Interviewer: The target is an outer membrane protein with a beta-barrel domain, from Bacteroidota, and the binder is a 72-residue minibinder.

Target sequence: MKLIYLLVAALFLQSSSLFSQDYVFGVKAGLNNNTIGDINSRGGSIAVGKPNEVFGPNKEISYQIGAYFMAEFGSFFIRPELNYVSLKNNYDFPLRKANWETSKIEFPILLGVEVFEPISIYAGPSFNFFDEVILDGVQVTSFSDGGPDLEDKSISLNFGVMFRYNRFGIDLRYEISTNETEEELLDINNSAYGVNLADLRVYKPKMLRLSLFIDLFRTDGTSLADLFKNDNNCGCPY

Starting design: DEAMIAILEFILAILQIIIEDAEEDLKEDDDDDDDDDDDDDDDKDIIAILKIIRAILKIQLAKLKKQQAQQQ

Computed backbone of the complex, before any changes:
């Protein structure tokens, strides 16, 4: 694994010394949905007659915002990003809806190519740093120390398609974690939600993301000032 | 040309891993009763789209490799 990174880095460094490069800095914002696991009740729920019921999550749309840096080498590019991502989901428990939410800071490092104007494709890893997960109704008891737990650091893989027009773009990205979660026993407030002891099933975190982005600074001679429609340009260098 | 082949091979490798992981995760959930139709259908649709993209990229890669070999 580490040797592969060394070889890729060495190749990239040699390539960049041989080619003309353009650099871009910009910002992005968008929407996402994500996948989390089923919750299997162990029974003992309030007398609705469903002692072993499975509760699937209901996906919610959430958002991300971030910034990117992009080095362009002809038709290919490398694009590190820094994003804040909000993640939301919920479960319809018998007595009350329970909200699931967390957030992460991520560092994607993407390698891509323009396959034909205006379309580029890319792929790469993302390094994720999660905040604490909050699921409504979970309790600390003699059976459960709370939860749900998510690894606070993880690696995911990305594939995406990018449509670029002028300084604007649309980005469609699919992300999947390289690791599964672990099955976890939860103790849920039965009188409030109608679920007692339950197992959070193993899953791989997955995301579908749609973002808009704008190039703020480019070294290729285009100017962000064109977006502000400044007509009074003297054209004089200093 | 050689840089484009290398990058396409890298992207295809990542895409292959993503498709395999997504399919493995979907199969592990099949034990459940009928899940929500929207969630399972959406995951299957996404995987199908990714496979179509993989096939297109494999064809393009094969064309580029053929062109490279013919430059001798």
């Amino acid at each position: 694994m580490k040797l592969i990174y060394l070889l890729v880095a060495a190749l990239f460094l040699q390539s960049s010394s041989l080619f003309s490069q353009d650099y871009v800095f910009g910002v992005k914002a968008g929407l996402n949905n994500n996948t989390i696991g089923d919750i299997n009740s162990r029974g003992g729920s309030i007398a609705v007659g469903k002692p072993n019921e499975v509760f699937g999550p209901n996906k919610e749309i959430s958002y991300q915002i971030g910034a990117y840096f992009m080095a362009e080498f002809g038709s290919f590019f490398i694009r590190p990003e820094l994003n804040y991502v909000s993640l939301k989901n919920n479960y319809d428990f018998p007595l009350r809806k329970a909200n699931w939410e967390t957030s992460k800071i991520e560092f994607p490092i993407l390698l891509g190519v323009e396959v034909f104007e205006p379309i580029s494709i890319y792929a790469g890893p993302s390094f994720n740093f999660f905040d604490e997960v909050i699921l409504d109704g979970v309790q600390v008891t003699s059976f459960s120390d709370g939860g749900p737990d998510l690894e606070d650091k993880s690696i995911s893989l990305n594939f995406g398609v990018m449509f670029r027009y002028n300084r604007f773009g649309i980005d469609l990205r699919y992300e999947i974690s390289t690791n599964e979660t672990e099955e976890e026993l939860l103790d849920i407030n039965n009188s409030a939600y109608g679920v007692n002891l339950a197992d959070l099933r193993v899953y791989k975190p997955k995301m579908l993301r749609l973002s808009l982005f704008i190039d703020l600074f480019r070294t290729d001679g285009t100017s962000l000032a064109d977006l502000f429609k400044n007509d009074n340009n003297c054209g004089c260098p200093y | 040309d050689e840089a484009m082949i290398a990058i396409l091979e890298f992207i295809l490798a990542i895409l292959q891993i993503i498709i395999e992981d997504a399919e493995e995760d979907l199969k592990e959930d099949d034990d459940d009763d009928d899940d929500d139709d929207d969630d399972d259908d959406d995951d299957k649709d996404i995987i199908a789209i990714l496979k179509i993209i993989r096939a297109i990229l494999k064809i393009q890669l094969a064309k580029l490799k053929k062109q490279q070999a013919q430059q001798q």

How does it sit?

Designer: Two helices lie against the target's strands. The first lays Ile7, Phe10, Ile11, Ile14 and Ile18 along a hydrophobic surface that includes the target's Leu111, Ala123, Phe159 and Tyr174, then brings acidic residues to its Arg201, Lys204 and Lys206. The second adds Ile46, Leu50, Ile53 and Leu57. All structures and outcomes here come from computation, with no experimental measurement.

Interviewer: What does F10Y do?

Designer: It ranks higher and becomes the running best. Phe10, in the first helix, rests on the target's Leu111. Tyrosine keeps that contact, reaches Ala123 and hydrogen-bonds to its backbone. The hydroxyl probably adds a polar anchor without sacrificing the ring's packing.

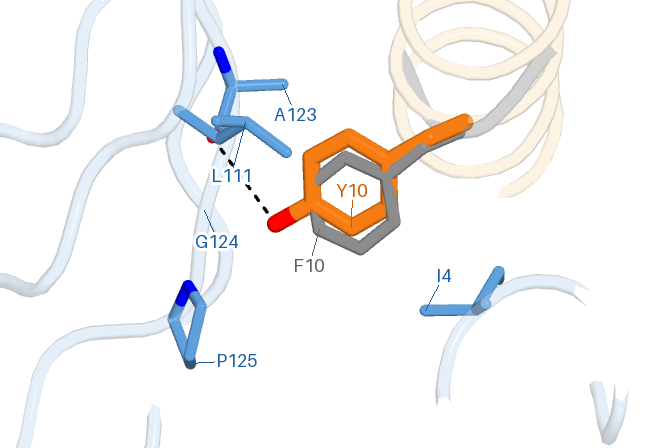
F10Y, with the old side chain in gray, the new in orange, and target residues including Leu111 and Ala123 in blue. Each close-up shows one of several predicted models, with close polar atoms joined by dashes; the text counts only contacts that most of the models share.

Interviewer: And A6I/I7T/D43E?

Designer: It ranks far lower, and no reliable binding arrangement emerges. Ala6 has no stable contact, Ile7 covers the target's Phe76, Leu111 and Val113, and Asp43 pairs with its Lys59. A polar threonine may suit that greasy patch poorly, but the three effects can't be separated here.

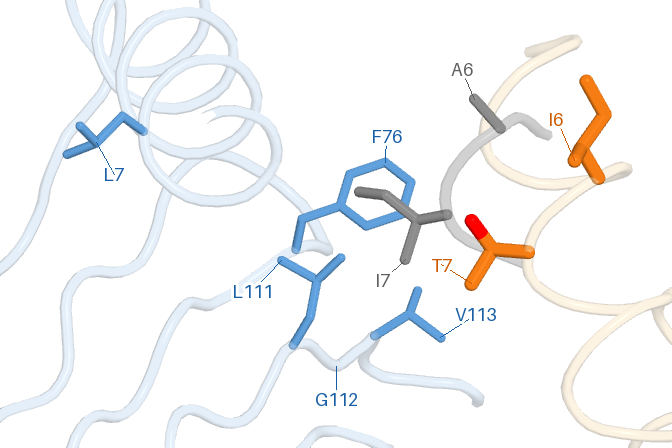
A6I and I7T near the target's Phe76, Leu111 and Val113.

Interviewer: What about D34N?

Designer: It is predicted to be harmless, with no gain, so Asp34 stays. Neither side chain makes a lasting target contact from this binder loop.

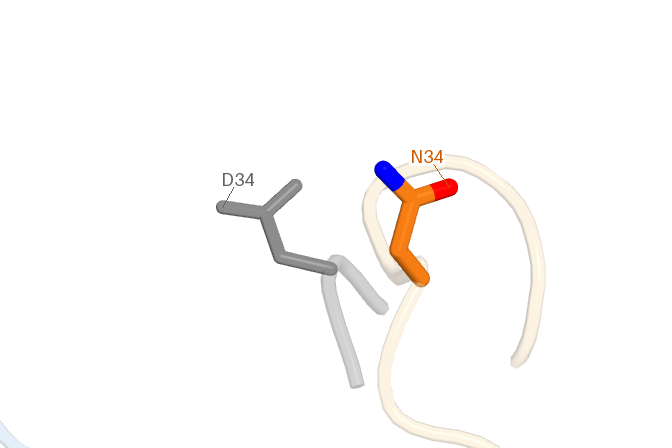
D34N, with no target residue near enough to draw.

Interviewer: How does A22L fare?

Designer: The calculation strongly disfavors it. Ala22, in the first helix, only grazes the target's Tyr174 and Ile176. Leucine presses against both and Lys206, while the binder's Asp32 and Asp43 lose their salt bridges to Arg201 and Lys59. The extra bulk may shift the binder out of position.

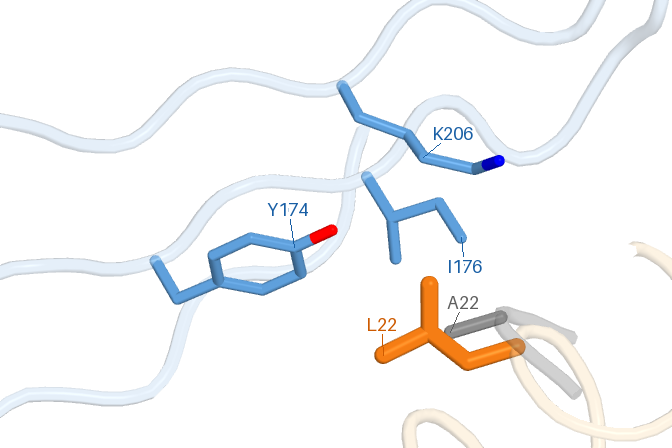
A22L beside the target's Tyr174, Ile176 and Lys206.

Interviewer: What happens with I14T?

Designer: It ranks about level and isn't kept. Threonine sits on the target's Ala123 as isoleucine does, so this first-helix site appears to tolerate some polarity.

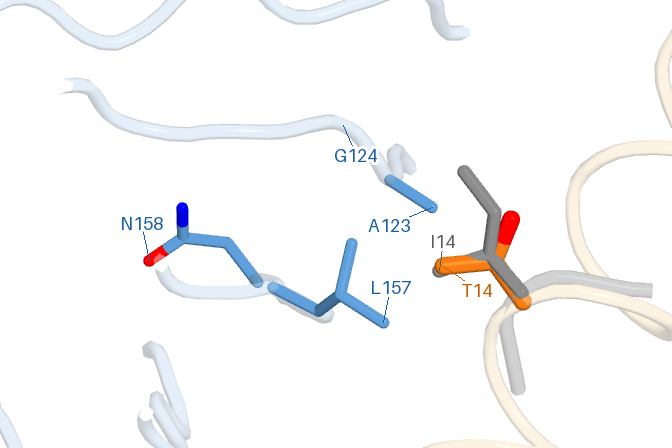
I14T with the target's Ala123, Gly124, Leu157 and Asn158.

Interviewer: And I14V?

Designer: It ranks far lower. Where Ile14 meets the target's Ala123, valine yields no dependable model of the complex. Since threonine is about the same size, shrinkage alone can't be the reason, and the contacts offer no explanation.

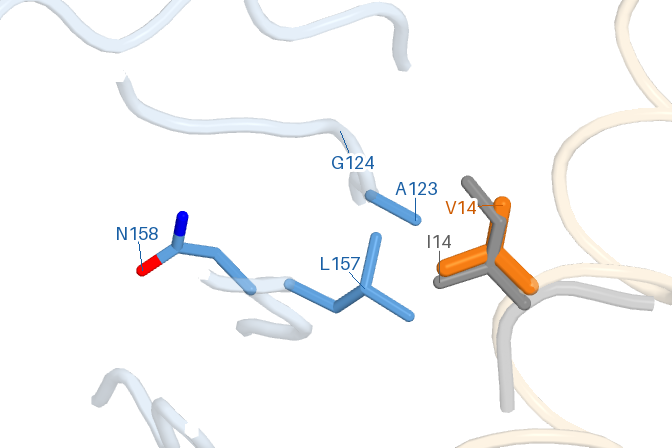
I14V with the target's Ala123, Gly124, Leu157 and Asn158.

Interviewer: What comes of D21S?

Designer: It is expected to enhance affinity and joins Tyr10 in the running best. Serine trades Asp21's salt bridge with the target's Lys204 for a hydrogen bond. The binder's Glu24 now pairs with that lysine and Asp25 touches Tyr203, though Ile7 leaves Leu111. Removing one charge from this acidic stretch may ease repulsion while the lysine still finds partners.

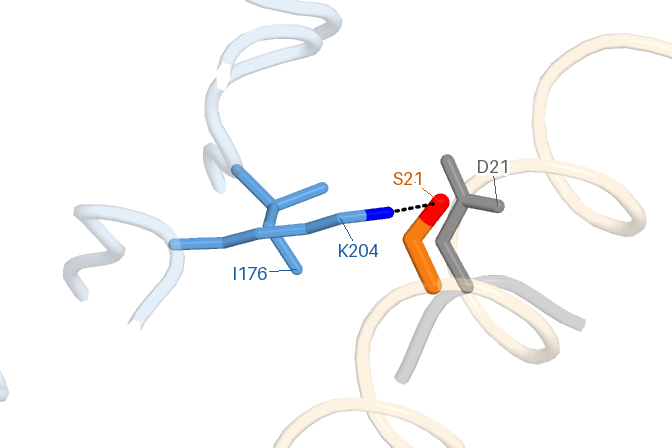
D21S next to the target's Ile176 and Lys204.

Interviewer: What about I17V?

Designer: The calculation is essentially indifferent, so Ile17 remains. Both side chains lean on the target's Leu157, apparently without needing isoleucine's extra carbon.

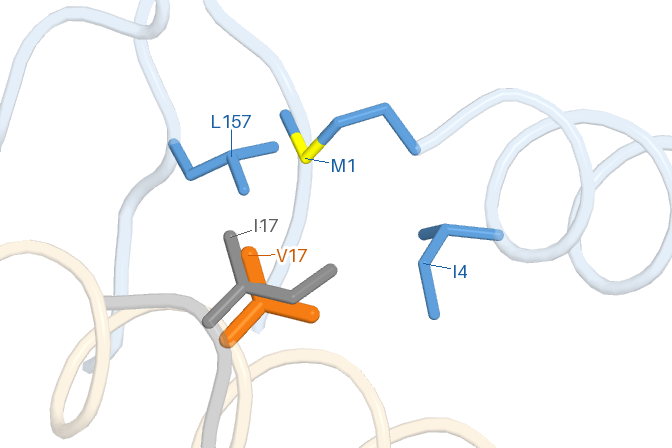
I17V with the target's Met1, Ile4 and Leu157.

Interviewer: And A3G?

Designer: It is predicted to be harmless, but isn't adopted here. Near the start of the first helix, neither alanine nor glycine holds a contact with the target.

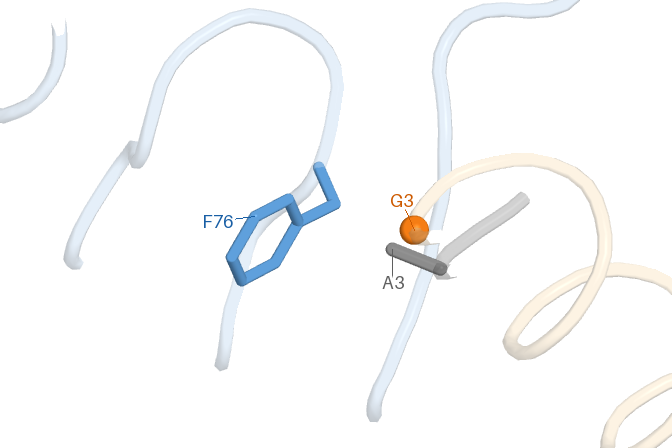
A3G near the target's Phe76.

Interviewer: What does D32W do?

Designer: It ranks much the same and is set aside. In this model Asp32, late in the first helix, just brushes the target's Val54, whereas tryptophan lies against Arg201. Aromatic rings often pair well with arginine, but the binder's Asp25 also loses Tyr203, and no net benefit appears.

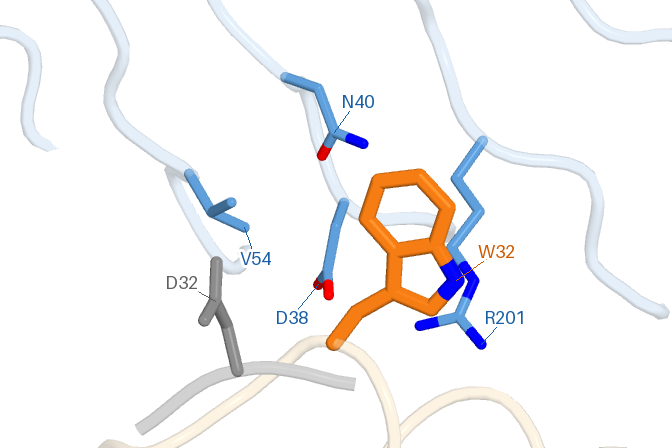
D32W among the target's Asp38, Asn40, Val54 and Arg201.

Interviewer: How about D31E?

Designer: It is predicted to be neutral, so Asp31 stays. The longer glutamate gives up the salt bridge to the target's Arg201, while the binder's Ile7 regains Leu111. That bridge seems dispensable.

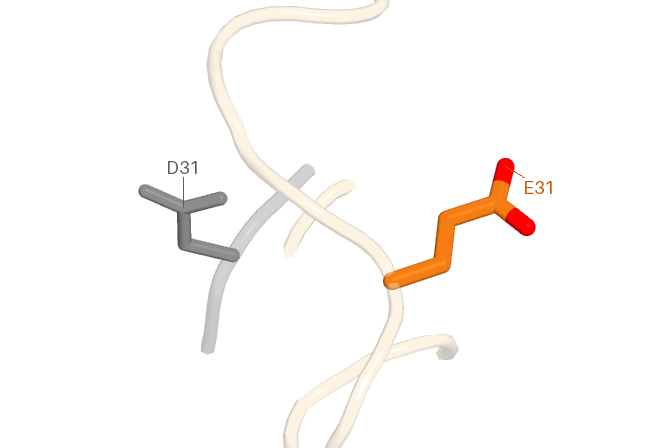
D31E, with the old binder laid onto the new pose and no target residue close enough to show.

Interviewer: And D43E by itself?

Designer: It ranks about equally and isn't carried forward. This second-helix residue exchanges a salt bridge with the target's Lys59 for a hydrogen bond to Thr35. That points toward A6I or I7T in the earlier triple replacement, although the running best has since changed.

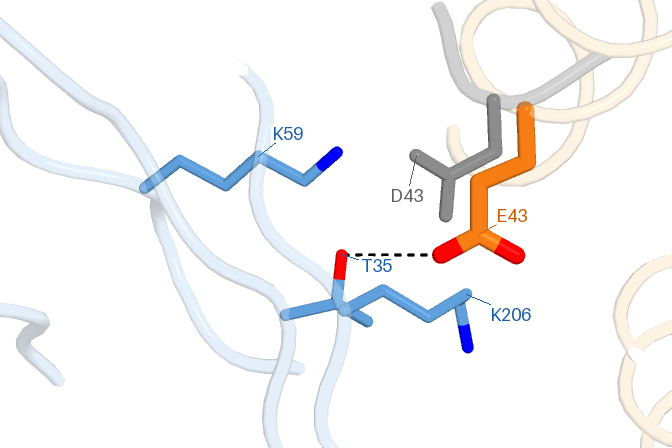
D43E with the target's Thr35, Lys59 and Lys206.

Interviewer: What about L50I?

Designer: It is predicted to be harmful. Leu50, in the second helix, spans the target's Phe159 and Tyr174, but isoleucine reaches only Tyr174. Branching closer to the backbone probably gives the wrong shape to cover both rings.

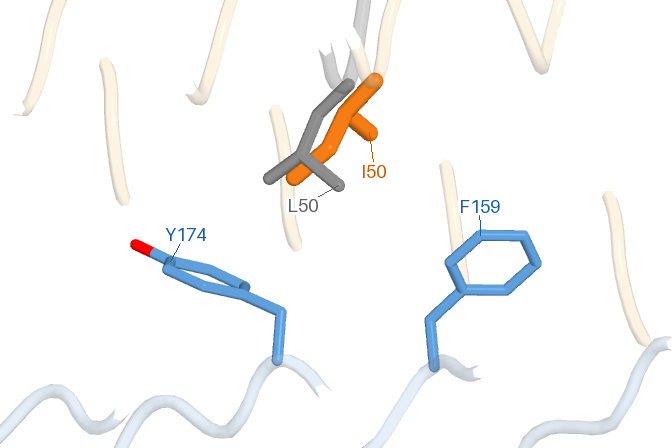
L50I facing the target's Phe159 and Tyr174.

Interviewer: How does E28D/D39N/L50A fare?

Designer: It is expected to reduce affinity sharply. The binder's residue 28 remains near the target's like-charged Glu180. Asn39 still touches Lys59 and now hydrogen-bonds to the backbone of Pro57, which Asp39 lies against. Ala50 loses both aromatic partners, making it the likeliest cause, though this trial doesn't isolate it.

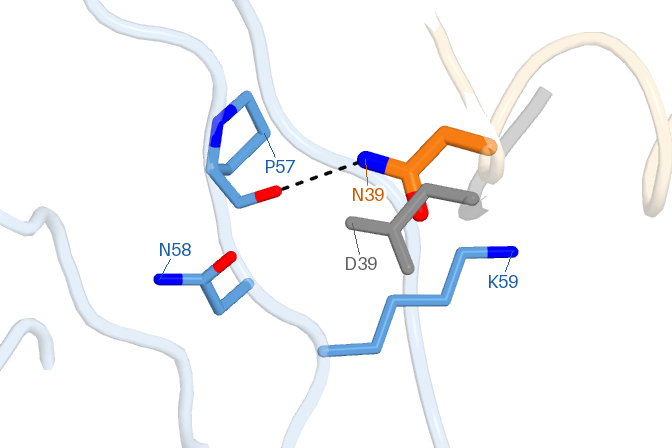
D39N beside the target's Pro57, Asn58 and Lys59.

Interviewer: And I46A?

Designer: The ranking hardly moves, and Ile46 stays. Even alanine touches the target's Tyr174 from this second-helix position, so bulk seems optional.

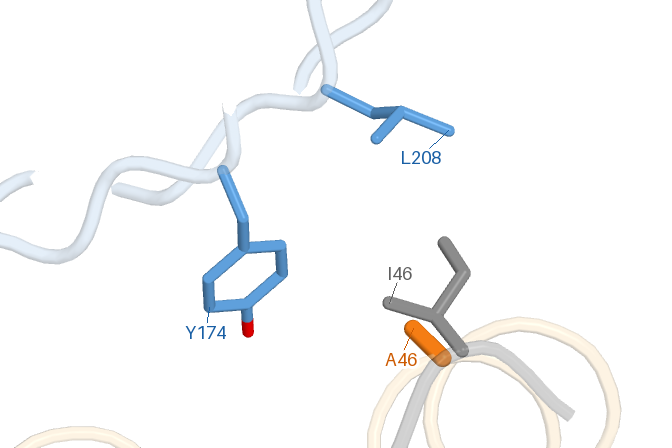
I46A with the target's Tyr174 and Leu208.

Interviewer: What about I11M/I53R/L57A?

Designer: It is heavily disfavored by the calculation, with no trustworthy placement of the binder. Ile11 covers the target's Ile121, Tyr122, Ala123 and Phe159, Ile53 meets Phe159, and Leu57 meets Ile121 and Phe159. Changing shape, adding charge and removing bulk around one hydrophobic patch could each contribute.

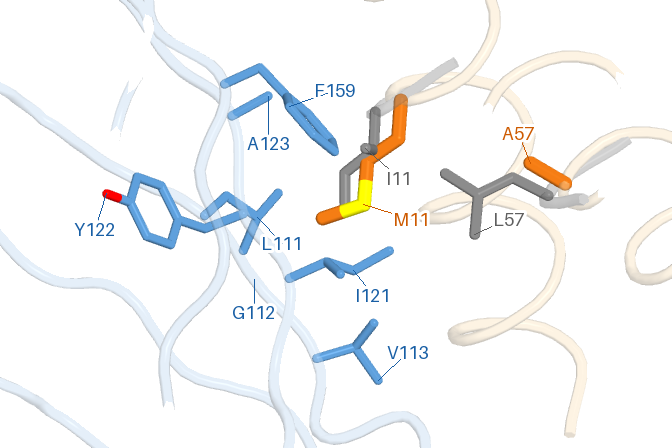
I11M and L57A, laid onto the earlier design's pose, near the target's Ile121, Tyr122, Ala123 and Phe159.

Interviewer: And L50A alone?

Designer: It ranks far lower. Alanine reaches neither Phe159 nor Tyr174 on the target, which could by itself account for the E28D/D39N/L50A result. The binder's Glu24 and Asp25 also lose Lys204 and Tyr203, but they do so with the harmless I46A too, so the missing aromatic contacts are the better explanation.

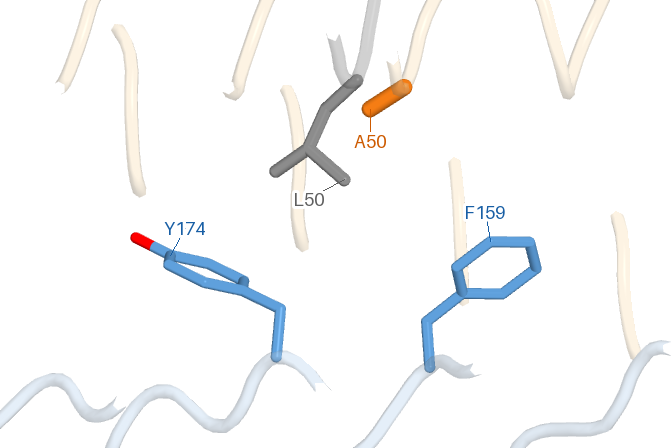
L50A opposite the target's Phe159 and Tyr174.

Interviewer: What does A3G/I7P/I11V do?

Designer: It is predicted to be helpful, and all three enter the running best. Gly3 now skims the target's Phe76. Pro7 keeps Phe76 but gives up Val113, and Val11 retains all four of Ile11's partners. Smaller side chains may let this end of the helix settle differently, and proline is usually less disruptive near a helix's start. A3G alone is neutral, and the contacts don't reveal which replacement brings the gain.

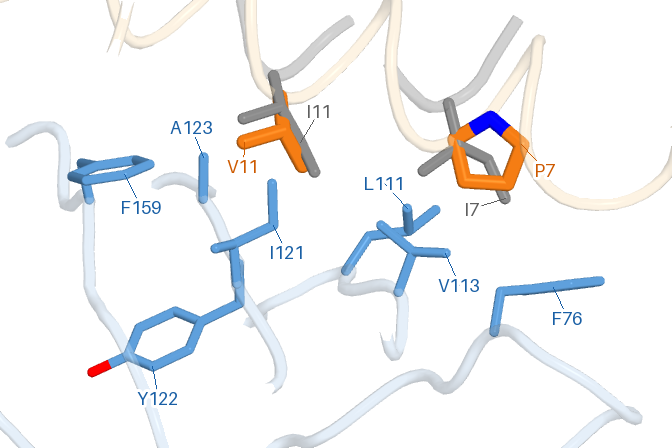
I7P and I11V with target residues including Phe76, Ile121, Ala123 and Phe159.

Interviewer: Which design is best overall?

Designer: That one, carrying A3G/I7P/F10Y/I11V/D21S. It ranks far higher than the start, and its interface is modelled with confidence.

Final design: DEGMIAPLEYVLAILQIIIESAEEDLKEDDDDDDDDDDDDDDDKDIIAILKIIRAILKIQLAKLKKQQAQQQ

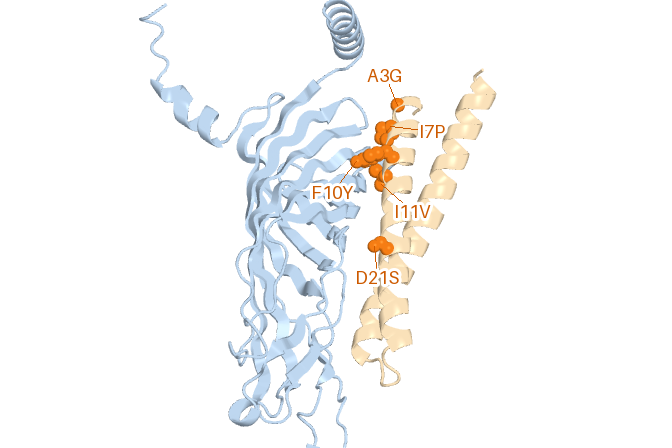
The whole final complex, with the target pale blue, the binder pale orange and side chains that differ from the start as orange spheres.

Interviewer: So what does this target want from a binder?

Designer: The predictions favor hydrophobic coverage of its strands by both helices. The binder's Val11, Leu15, Ile18, Leu50, Ile53 and Leu57 converge on the target's Phe159. Leucine at 50, which also reaches Tyr174, is the clearest preference.

On the first helix, they favor tyrosine at 10 against the target's Leu111, although its hydrogen bond is absent from the final model, and small, neutral serine at 21 facing Lys204. Gly3, Pro7 and Val11 are favored as a set. Binder positions 17 and 46 accept smaller side chains, and the replacements tried at 31, 32, 34 and 43 matter little alone.

They argue against leucine in place of the small Ala22, valine at 14, isoleucine or alanine at 50, and the combinations A6I/I7T/D43E and I11M/I53R/L57A. Whether any of these designs really binds remains unknown.